Reading an antibody interface on a bacterial DUF503 domain

The surface in question is a shallow patch on a DUF503 domain-containing protein from bacteria, covered by an antibody Fv with a heavy chain (HC) and a light chain (LC). Its centre is the target strand Asn84 to Thr90, which offers backbone groups as well as the greasy side chains of Ile85, Ile86 and Ile88. On one side lies a helix with Asp71, Leu74, Gln75 and the acidic Glu78. On the other are Tyr11, the Pro13-Gly14 loop and Arg51. HC covers the strand and helix, while LC sits over Tyr11 and the loop. Every structure and every outcome here is calculated, and none has been measured at the bench. Residues are numbered sequentially along each chain.

Target sequence: MIIGVRTFDLYIPGCRSLKEKRFVVKSLRDKIRSRFNVSVAEVDHHDLWQRVKIAVVVVNTSADYTNGLLDKVLQIVESERRVNIIEIQTELL

Starting binder, the first running best: VH: EVQLEESGGGLVTPGGSLRLSCAASGYTLSNHHMSWVRQTPEKRLEWVAFIRPLSSRTSYPDTVKGRFTISRDDAKNTLYLQMSSLQSEDTAMYYCTRINIILKDYWGRGTTLTVSS VL: QAVVTQESALTTSPGETVTLTCRSSTGAITDGNHANWVQEKPDHLFTGLIGATRNRLAGVPVRFSGSLIGGKAALTITGAQTEDEAIYFCALYSSPRWVFGGGTKLTVL

Modelled complex:
């Protein structure tokens, strides 16, 4: 059993409220979840308007498949013009 | 403590090739955007290469595109700049950097490239 | 390509407030340009001061602040000190590239 976890520490330039941040985060979560069978959660920076950390979690039997799926999720995050990646962490458990 | 140490600079004739290295300690390069920035003899700073976290996606200004390649060896925690078709205007001090808009910036001390005939 | 323009030189005195500016040829600077400020001291010693327009980086004295003023990025030194004599570069991000200004030589007399 492989548990793939990738966290994305994100910057949201020009965001002026927690409500506006939640809209951006929800949009990104919905894009990811619409394409992949993964769990997505906000895991840090809850009180900051322009900062969010999200975690993406997948369970599989293959490390190659898990890494490939997480790389496609990375492409979605990289394509989101409203966010910039500050830092990524990856763990396979 | 984070340290970035560049090496591999030197004197090259026009048209030559050289690879710069940047060894990192106290810090995992692959988790961050990394760049090469050069300072010309006229003291101007120029970004010359950019590599995205965890991927091979890279970016270059038009002045070096097709001649310079940034890469990373995750096992050695080392960033590279492969340069070819070098010209006199490539003469500069080259720095590996993490310019991170939120987290602390890291700059190495630089390595000198001189291109002259 | 964007040209980023800074004052070539400024002079101030200890205790004075001084503001350095950074302008883009492509228009007004916004938070999306992630204006960064970097200090260069002798023998190529580079220290990041400000990121993301206003974010004072760790270990940077509180006298340094960043802002947007009139479509320009600004670095303000409130109560300049003699050790603040340096060259200050701004850098602007426009995905996927960074563009540096020409640098401002600050003299503190």
């Amino acid at each position: 059993m492989i548990i793939g976890v990738r966290t994305f520490d994100l910057y949201i330039p020009g965001c002026r409220s927690l409500k506006e941040k939640r809209f951006v985060v929800k949009s990104l979560r919905d894009k990811i979840r619409s394409r992949f069978n993964v769990s997505v959660a906000e895991v840090d920076h809850h009180d900051l308007w322009q900062r969010v950390k999200i975690a993406v979690v997948v369970v599989n039997t293959s490390a190659d498949y898990t890494n490939g799926l997480l790389d496609k999720v990375l492409q979605i995050v990289e394509s989101e013009r409203r966010v910039n990646i500050i830092e990524i962490q990856t763990e396979l458990l | 403590e984070v340290q970035l140490e560049e090496s591999g600079g030197g004197l090259v004739t026009p048209g030559g090739s050289l690879r710069l290295s940047c060894a990192a300690s106290g810090y995992t390069l692959s988790n961050h955007h990394m760049s090469w920035v050069r300072q010309t003899p006229e003291k101007r700073l120029e970004w010359v290469a950019f590599i995205r976290p965890l991927s091979s996606r890279t970016s270059y200004p038009d002045t070096v595109k097709g001649r310079f390649t940034i890469s990373r060896d995750d096992a050695k925690n080392t960033l590279y700049l492969q340069m070819s078709s070098l010209q006199s205007e490539d003469t500069a001090m080259y720095y590996c950097t993490r310019i991170n808009i939120i987290l602390k910036d890291y700059w190495g001390r630089g390595t000198t490239l001189t291109v002259s005939s | 390509q964007a040209v980023v323009t800074q004052e070539s030189a400024l002079t101030t005195s200890p205790g004075e407030t001084v503001t350095l500016t950074c302008r883009s040829s492509t228009g007004a600077i916004t938070d999306g340009n992630h204006a960064n400020w970097v200090q260069e001291k002798p023998d190529h010693l580079f220290t990041g001061l400000i990121g993301a327009t206003r974010n004072r980086l760790a270990g940077v004295p509180v006298r340094f602040s960043g802002s947007l003023i009139g479509g320009k990025a600004a670095l303000t030194i409130t109560g300049a000190q003699t050790e603040d004599e340096a060259i200050y570069f701004c850098a602007l991000y426009s995905s996927p590239r960074w563009v540096f200004g020409g640098g401002t030589k600050l003299t503190v007399l």

Consider HC Asn100Val with LC His34Leu and Ala52Phe. HC Asn100 hydrogen-bonds to the backbone of target Ile86. LC His34 packs against Tyr11 and Pro13 and hydrogen-bonds to Asn84, and LC Ala52 rests on Tyr11. Is this variant worth synthesizing if the goal is tighter binding?

Result: No, it is predicted to bind worse, and the running best stays. The model finds no placement it trusts, so there are no new contacts to read. Two of the swaps remove polar groups that were hydrogen-bonding, a likely cost, but the three cannot be separated.

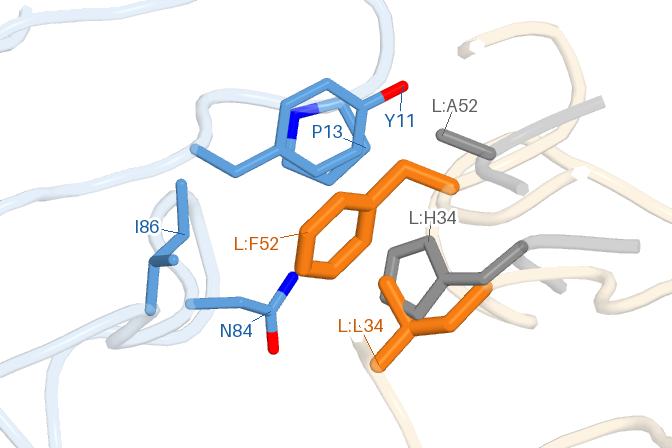
LC His34Leu and Ala52Phe near target Tyr11, Pro13, Asn84 and Ile86, with old side chains gray, new ones orange and target residues blue. Dashes in these pictures mark polar contacts in a single prediction; some don't hold up in repeat predictions, and the text doesn't count them.

Assume HC Ile102Val and LC Thr53Ser are introduced. HC Ile102 packs on Tyr11, Arg51 and Ile86; LC Thr53 has no steady partner on the target. Is binding predicted to drop?

Result: Yes, it is predicted to drop, and the running best is kept. Again the complex is not modelled with confidence. Valine is slightly smaller than isoleucine, so the greasy contact may be underfilled, though this pair alone cannot say which swap matters.

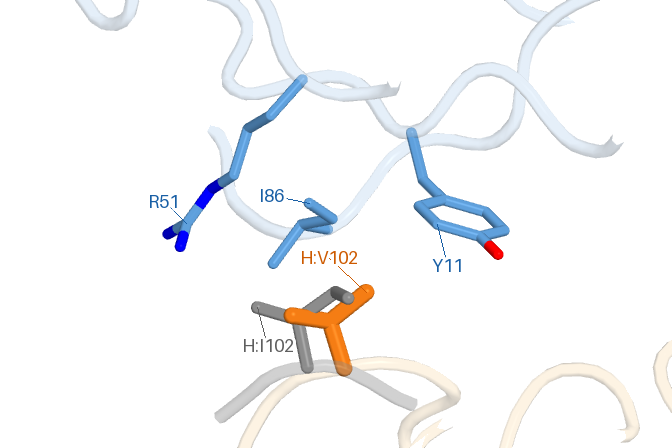
HC Ile102Val beside target Tyr11, Arg51 and Ile86.

Now take HC Ile102Val by itself, with the same Ile102 contacts at stake. Does this variant hold on to the target more tightly?

Result: Seemingly not; its predicted grip loosens, and the running best is unchanged. No reliable pose emerges. With LC Thr53 untouched, the valine alone is enough for a predicted loss in this setting, perhaps because it fills less space.

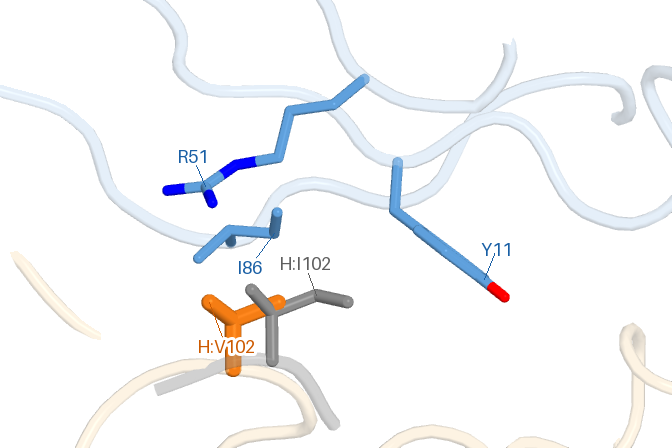
HC Ile102Val as a single swap, with target Tyr11, Arg51 and Ile86.

HC Ile102Leu keeps the side chain the same size and equally greasy, but changes its branching. The old residue still packs on Tyr11, Arg51 and Ile86. If the swap were made, would you call the result a stronger or weaker binder?

Result: Weaker, by prediction, so the swap is not carried forward. The new side chain's position cannot be trusted. Since size and greasiness are matched, the shape of the side chain probably matters here.

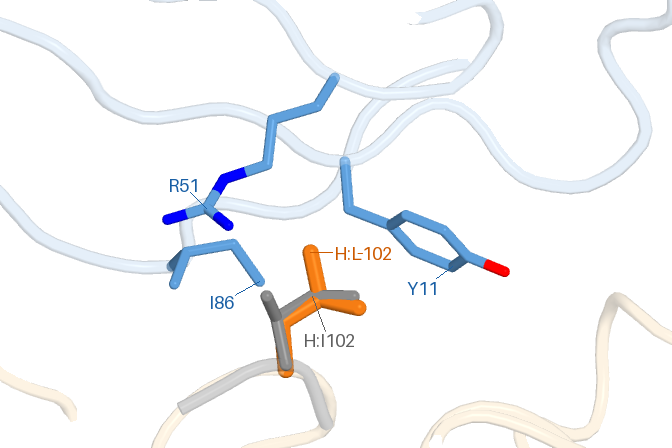
HC Ile102Leu beside target Tyr11, Arg51 and Ile86.

HC Arg52Phe and HC Ile101Ser come together. Arg52 only grazes Glu78, while Ile101 packs on Tyr11. I hope you don't mind my asking, but do these swaps reduce how well the binder is expected to hold onto the target?

Result: Yes, the predicted hold is reduced, and the running best stands. The interface is not resolved with confidence. Serine offers little grease to Tyr11, and phenylalanine puts a nonpolar ring near an acid; either could contribute.

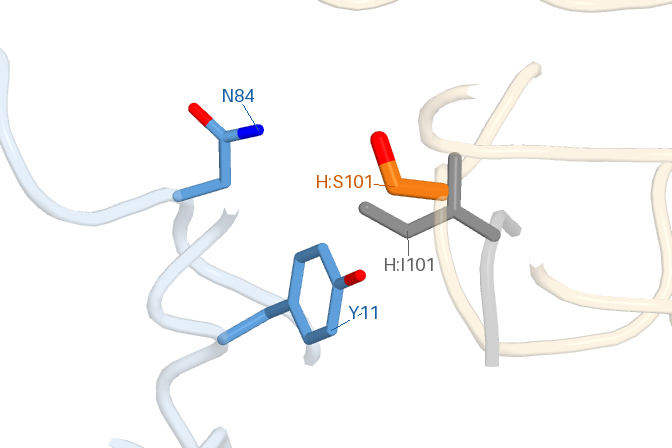
HC Ile101Ser near target Tyr11 and Asn84.

HC Leu103 packs on target Ile86. Is the HC Leu103Trp variant worth synthesizing if tighter binding is the aim?

Result: No, it probably binds worse according to the model, and leucine remains. The model does not commit to a pose. Tryptophan is greasy too, so its much greater bulk is the likelier problem.

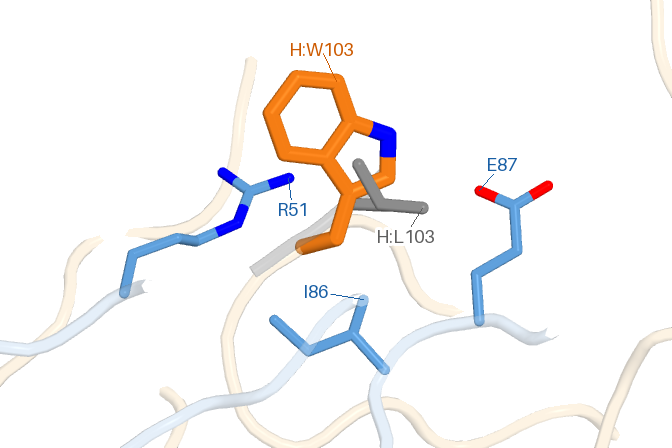
HC Leu103Trp near target Arg51, Ile86 and Glu87.

LC Asp31 lies close to Tyr11, Pro13, Gly14 and Gln50, touching each only lightly. Assume LC Asp31Asn is introduced. Is binding predicted to drop?

Result: Yes, a drop is predicted, and aspartate stays in the running best. No dependable contacts are available for the asparagine. The two side chains are nearly the same size, so the lost negative charge is the natural suspect, though the light contacts do not show why it would matter.

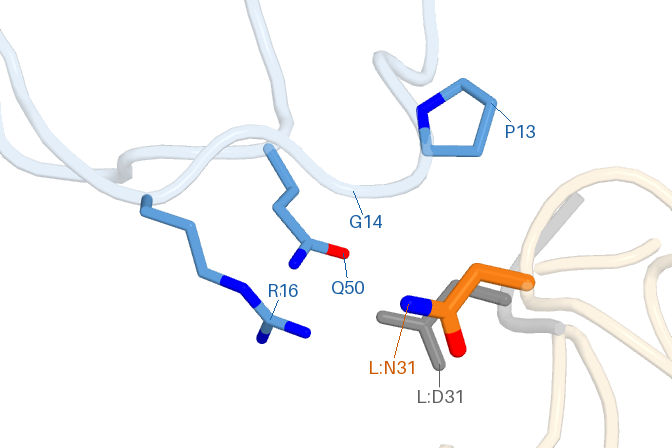
LC Asp31Asn near target Pro13, Gly14, Arg16 and Gln50.

HC Asn100Phe is paired with HC Leu103Glu. Asn100 hydrogen-bonds to the backbone of Ile86, and Leu103 packs on the Ile86 side chain. Does this variant hold on to the target more tightly?

Result: Seemingly not; its predicted grip loosens, and neither swap is kept. The pose is too uncertain to interpret. The pair puts grease where a polar group was bonding and a charge where grease was packing, a plausible double mismatch whose halves cannot be weighed separately.

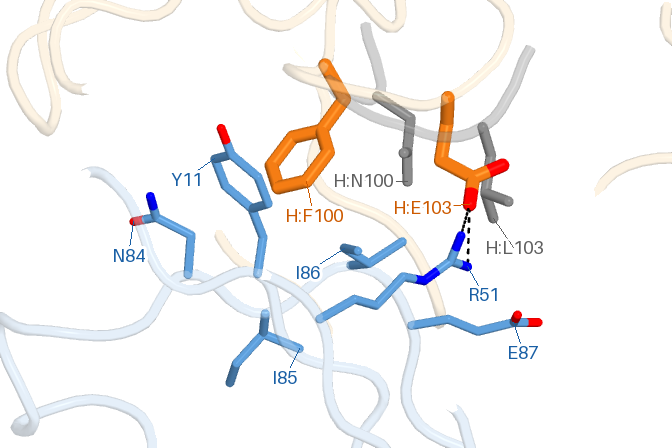
HC Asn100Phe and Leu103Glu near target Tyr11, Arg51, Asn84, Ile85, Ile86 and Glu87.

HC Arg52Ile is combined with LC His34Phe. Arg52 brushes Glu78; His34 packs on Tyr11 and Pro13 and hydrogen-bonds to Asn84. If both were made, would you call the result a stronger or weaker binder?

Result: Weaker, by prediction, with the running best unchanged. Once more the model gives no trustworthy arrangement. Both new side chains are nonpolar and sit near polar target residues, which may be the trouble, but the blame cannot be divided.

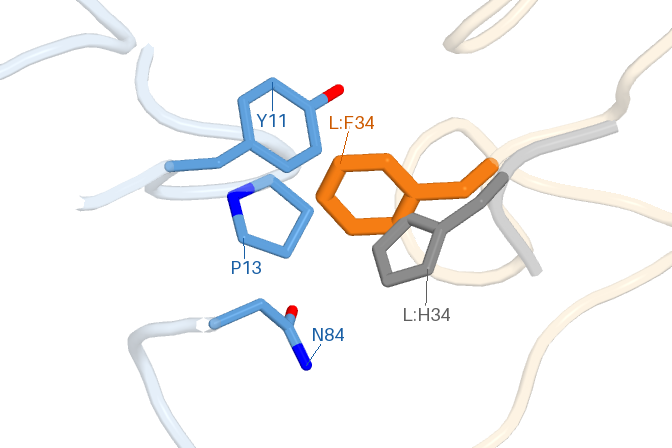
LC His34Phe laid onto the earlier design's pose, with target Tyr11, Pro13 and Asn84.

HC Asn100Gly strips away the side chain that hydrogen-bonds to the backbone of Ile86. I hope you don't mind my asking, but does it reduce how well the binder is predicted to hold onto the target?

Result: Yes, the predicted hold is reduced, and asparagine stays. No pose is reliable enough to show replacement contacts. Glycine has no side chain with which to make that bond, the simplest explanation for this single swap.

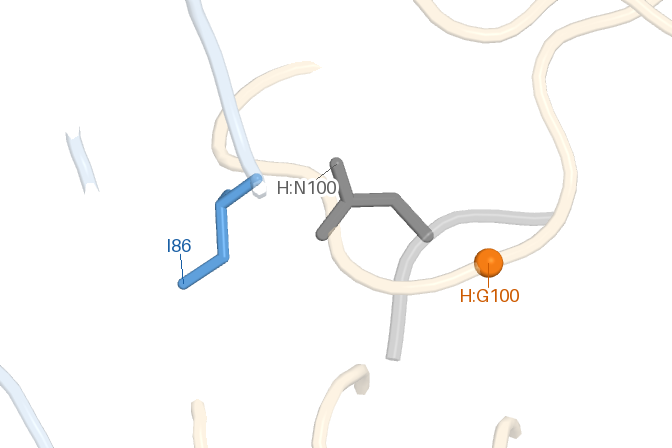
HC Asn100Gly beside target Ile86.

HC His32Tyr, HC Ile101Leu and LC Ser95Asp arrive together. His32 packs on Glu87, Ile101 packs on Tyr11, and Ser95 has no steady target contact. Is this variant worth synthesizing if the goal is tighter binding?

Result: Yes, likely worth it; the predicted gain is large, and all three swaps enter the running best. Tyr32 still packs on Glu87 and now hydrogen-bonds to it, while Leu101 touches Asn84 as well as Tyr11. Asp95 still has no steady contact. The added contacts may help, but no single swap earns the credit.

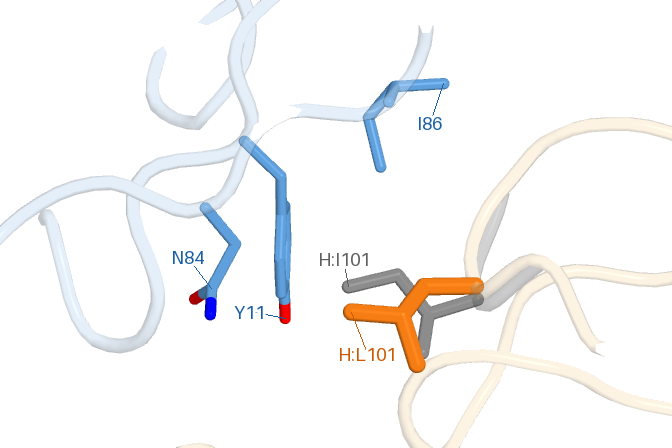
HC Ile101Leu near target Tyr11, Asn84 and Ile86.

On that new background, assume LC His34Asn is introduced. His34 packs on Tyr11 and Pro13 and hydrogen-bonds to Asn84. Is binding predicted to drop?

Result: No, it is predicted to rise, and by a large margin, so Asn34 is carried forward. Yet the asparagine only lightly touches Tyr11, Pro13 and Asn84. The contacts therefore do not explain the gain; a smaller side chain that remains polar may simply suit this spot better.

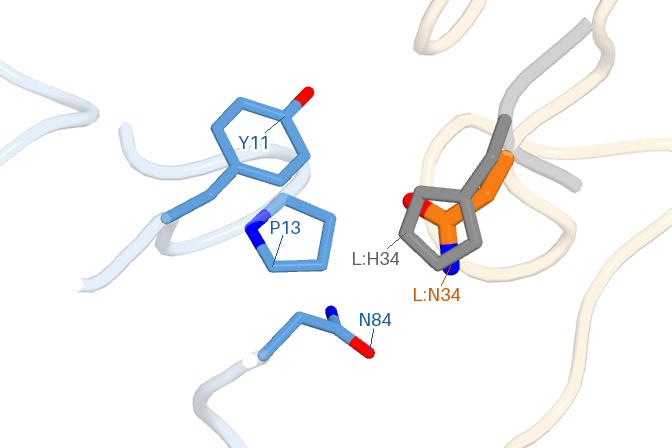
LC His34Asn near target Tyr11, Pro13 and Asn84.

HC Arg52Gly is now joined by HC Ile102Val. In the running best, Arg52 packs on Glu78 and Ile102 packs on Tyr11 and Ile86. Does this variant hold on to the target more tightly?

Result: Seemingly yes, by prediction, and both swaps are kept. Gly52 barely meets Glu78, but HC His33 and HC Ser56 now hydrogen-bond to that acid, and Ser56 packs on Leu74. Val102 reaches Tyr11, Arg51 and Ile86, while HC Leu54 loses Arg6. Removing the bulky arginine may give polar neighbours access to Glu78. Valine at 102 was unfavorable alone in the starting design, so its effect seems to depend on its surroundings.

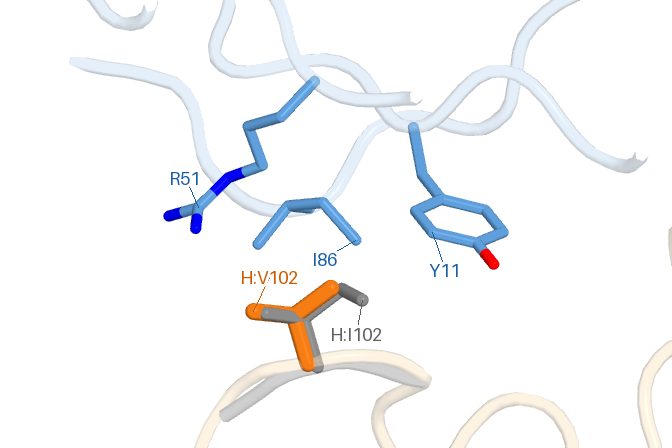
HC Ile102Val, from the pair with Arg52Gly, near target Tyr11, Arg51 and Ile86.

HC Asn100Ser shortens the side chain that hydrogen-bonds to the backbone of Ile86. If it were made, would you call the result a stronger or weaker binder?

Result: Neither; it is predicted to be comparable, and asparagine stays in the running best. Ser100 touches Ile86 only lightly. Serine is small and still polar, which may be why this loss of contact is tolerated.

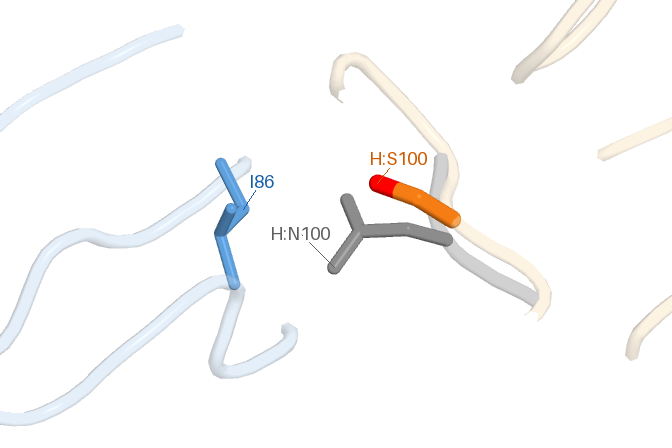
HC Asn100Ser beside target Ile86.

HC Pro53Ala, HC Asn100Ser and LC Tyr93Phe are made together. Pro53 packs on Ile88, Asn100 hydrogen-bonds to the backbone of Ile86, and Tyr93 grazes Asn84. I hope you don't mind my asking, but do they reduce how well the binder is predicted to hold onto the target?

Result: No, the predicted hold is essentially unaffected, and the running best does not change. Ala53 still packs on Ile88, while Ser100 and Phe93 make only light contact. HC Leu54 regains Arg6, but HC His33 loses its hydrogen bond to Glu78. These changes may offset one another.

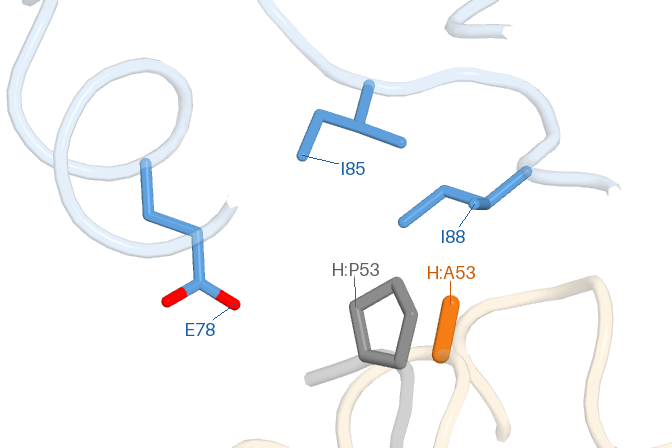
HC Pro53Ala near target Glu78, Ile85 and Ile88.

HC Gly52Pro, HC Leu101His and LC Tyr93Phe form the next set. Gly52 lightly touches Glu78, Leu101 packs on Tyr11 and Asn84, and Tyr93 grazes Asn84. Is this variant worth synthesizing if tighter binding is the goal?

Result: No, it probably binds far worse by prediction, and none of the set is kept. Pro52 packs on Glu78, but His101 only brushes Tyr11 and Asn84. His33 loses its bond to Glu78, Ser56 its packing on Leu74, and Leu54 its packing on Ile88, although Leu54 gains Gln75 and a backbone hydrogen bond to Glu78. The lost grease at 101 may contribute, but the swaps are not separated.

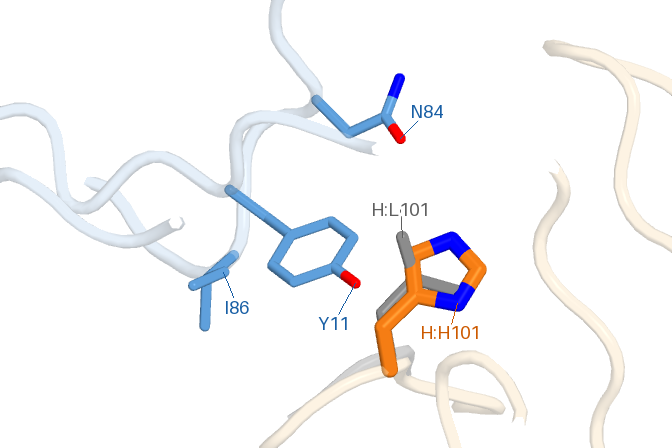
HC Leu101His near target Tyr11, Asn84 and Ile86.

LC Gly32 lightly touches Pro13 and Gly14. Assume LC Gly32Arg is introduced. Is binding predicted to drop?

Result: No, it is predicted to stay level, and glycine remains. Arg32 packs on Gly14 and forms a salt bridge with target Glu20, as opposite charges can. Why these extra contacts bring no predicted gain is not clear from the interface.

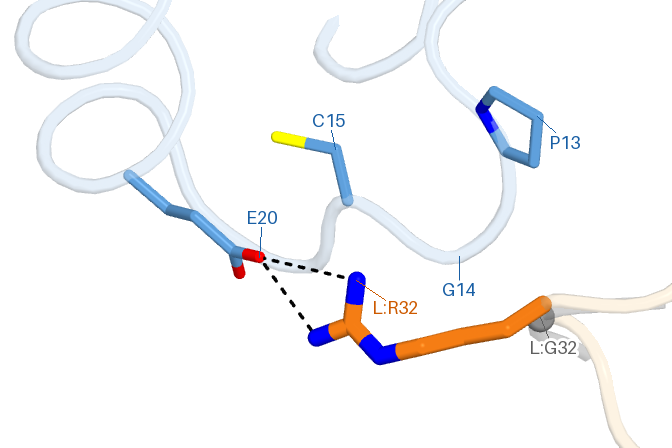
LC Gly32Arg near target Pro13, Gly14, Cys15 and Glu20.

The overall best is thus the design carrying HC His32Tyr, Arg52Gly, Ile101Leu and Ile102Val with LC His34Asn and Ser95Asp. It is predicted to be far better than the start.

Final binder: VH: EVQLEESGGGLVTPGGSLRLSCAASGYTLSNYHMSWVRQTPEKRLEWVAFIGPLSSRTSYPDTVKGRFTISRDDAKNTLYLQMSSLQSEDTAMYYCTRINLVLKDYWGRGTTLTVSS VL: QAVVTQESALTTSPGETVTLTCRSSTGAITDGNNANWVQEKPDHLFTGLIGATRNRLAGVPVRFSGSLIGGKAALTITGAQTEDEAIYFCALYSDPRWVFGGGTKLTVL

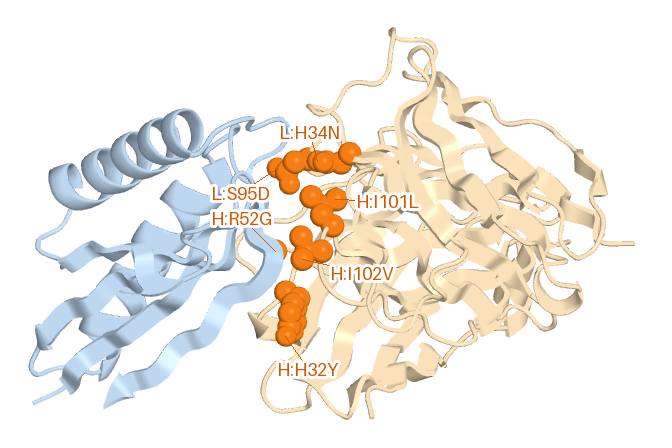
The whole final complex, with the target pale blue, the binder pale orange and the side chains that differ from the start shown as orange spheres.

What does this target want from a binder? The predictions favor a small polar side chain at HC 100, facing the backbone of Ile86: asparagine and serine come out level in the improved design, while glycine is unfavorable in the original. At HC 103, leucine against Ile86 is favored over tryptophan, and glutamate did poorly in a pair. HC 101 appears to want grease against Tyr11, with leucine in the best design; serine and histidine appear only in weaker combinations. HC 102 needs a branched greasy residue, but the choice between isoleucine and valine depends on context.

Near Glu78, the predictions favor polar partners such as HC His33, Ser56 and Arg57, with HC 52 kept small; phenylalanine, isoleucine and proline there all belong to losing sets. HC Tyr32 suits Glu87, though its own share of the gain is unknown. On LC, asparagine is favored at 34 and aspartate at 31, while greasy replacements at 34 are best avoided, with the caution that they were never tried alone. Finally, an added contact is no guarantee of a predicted gain, as LC Gly32Arg shows.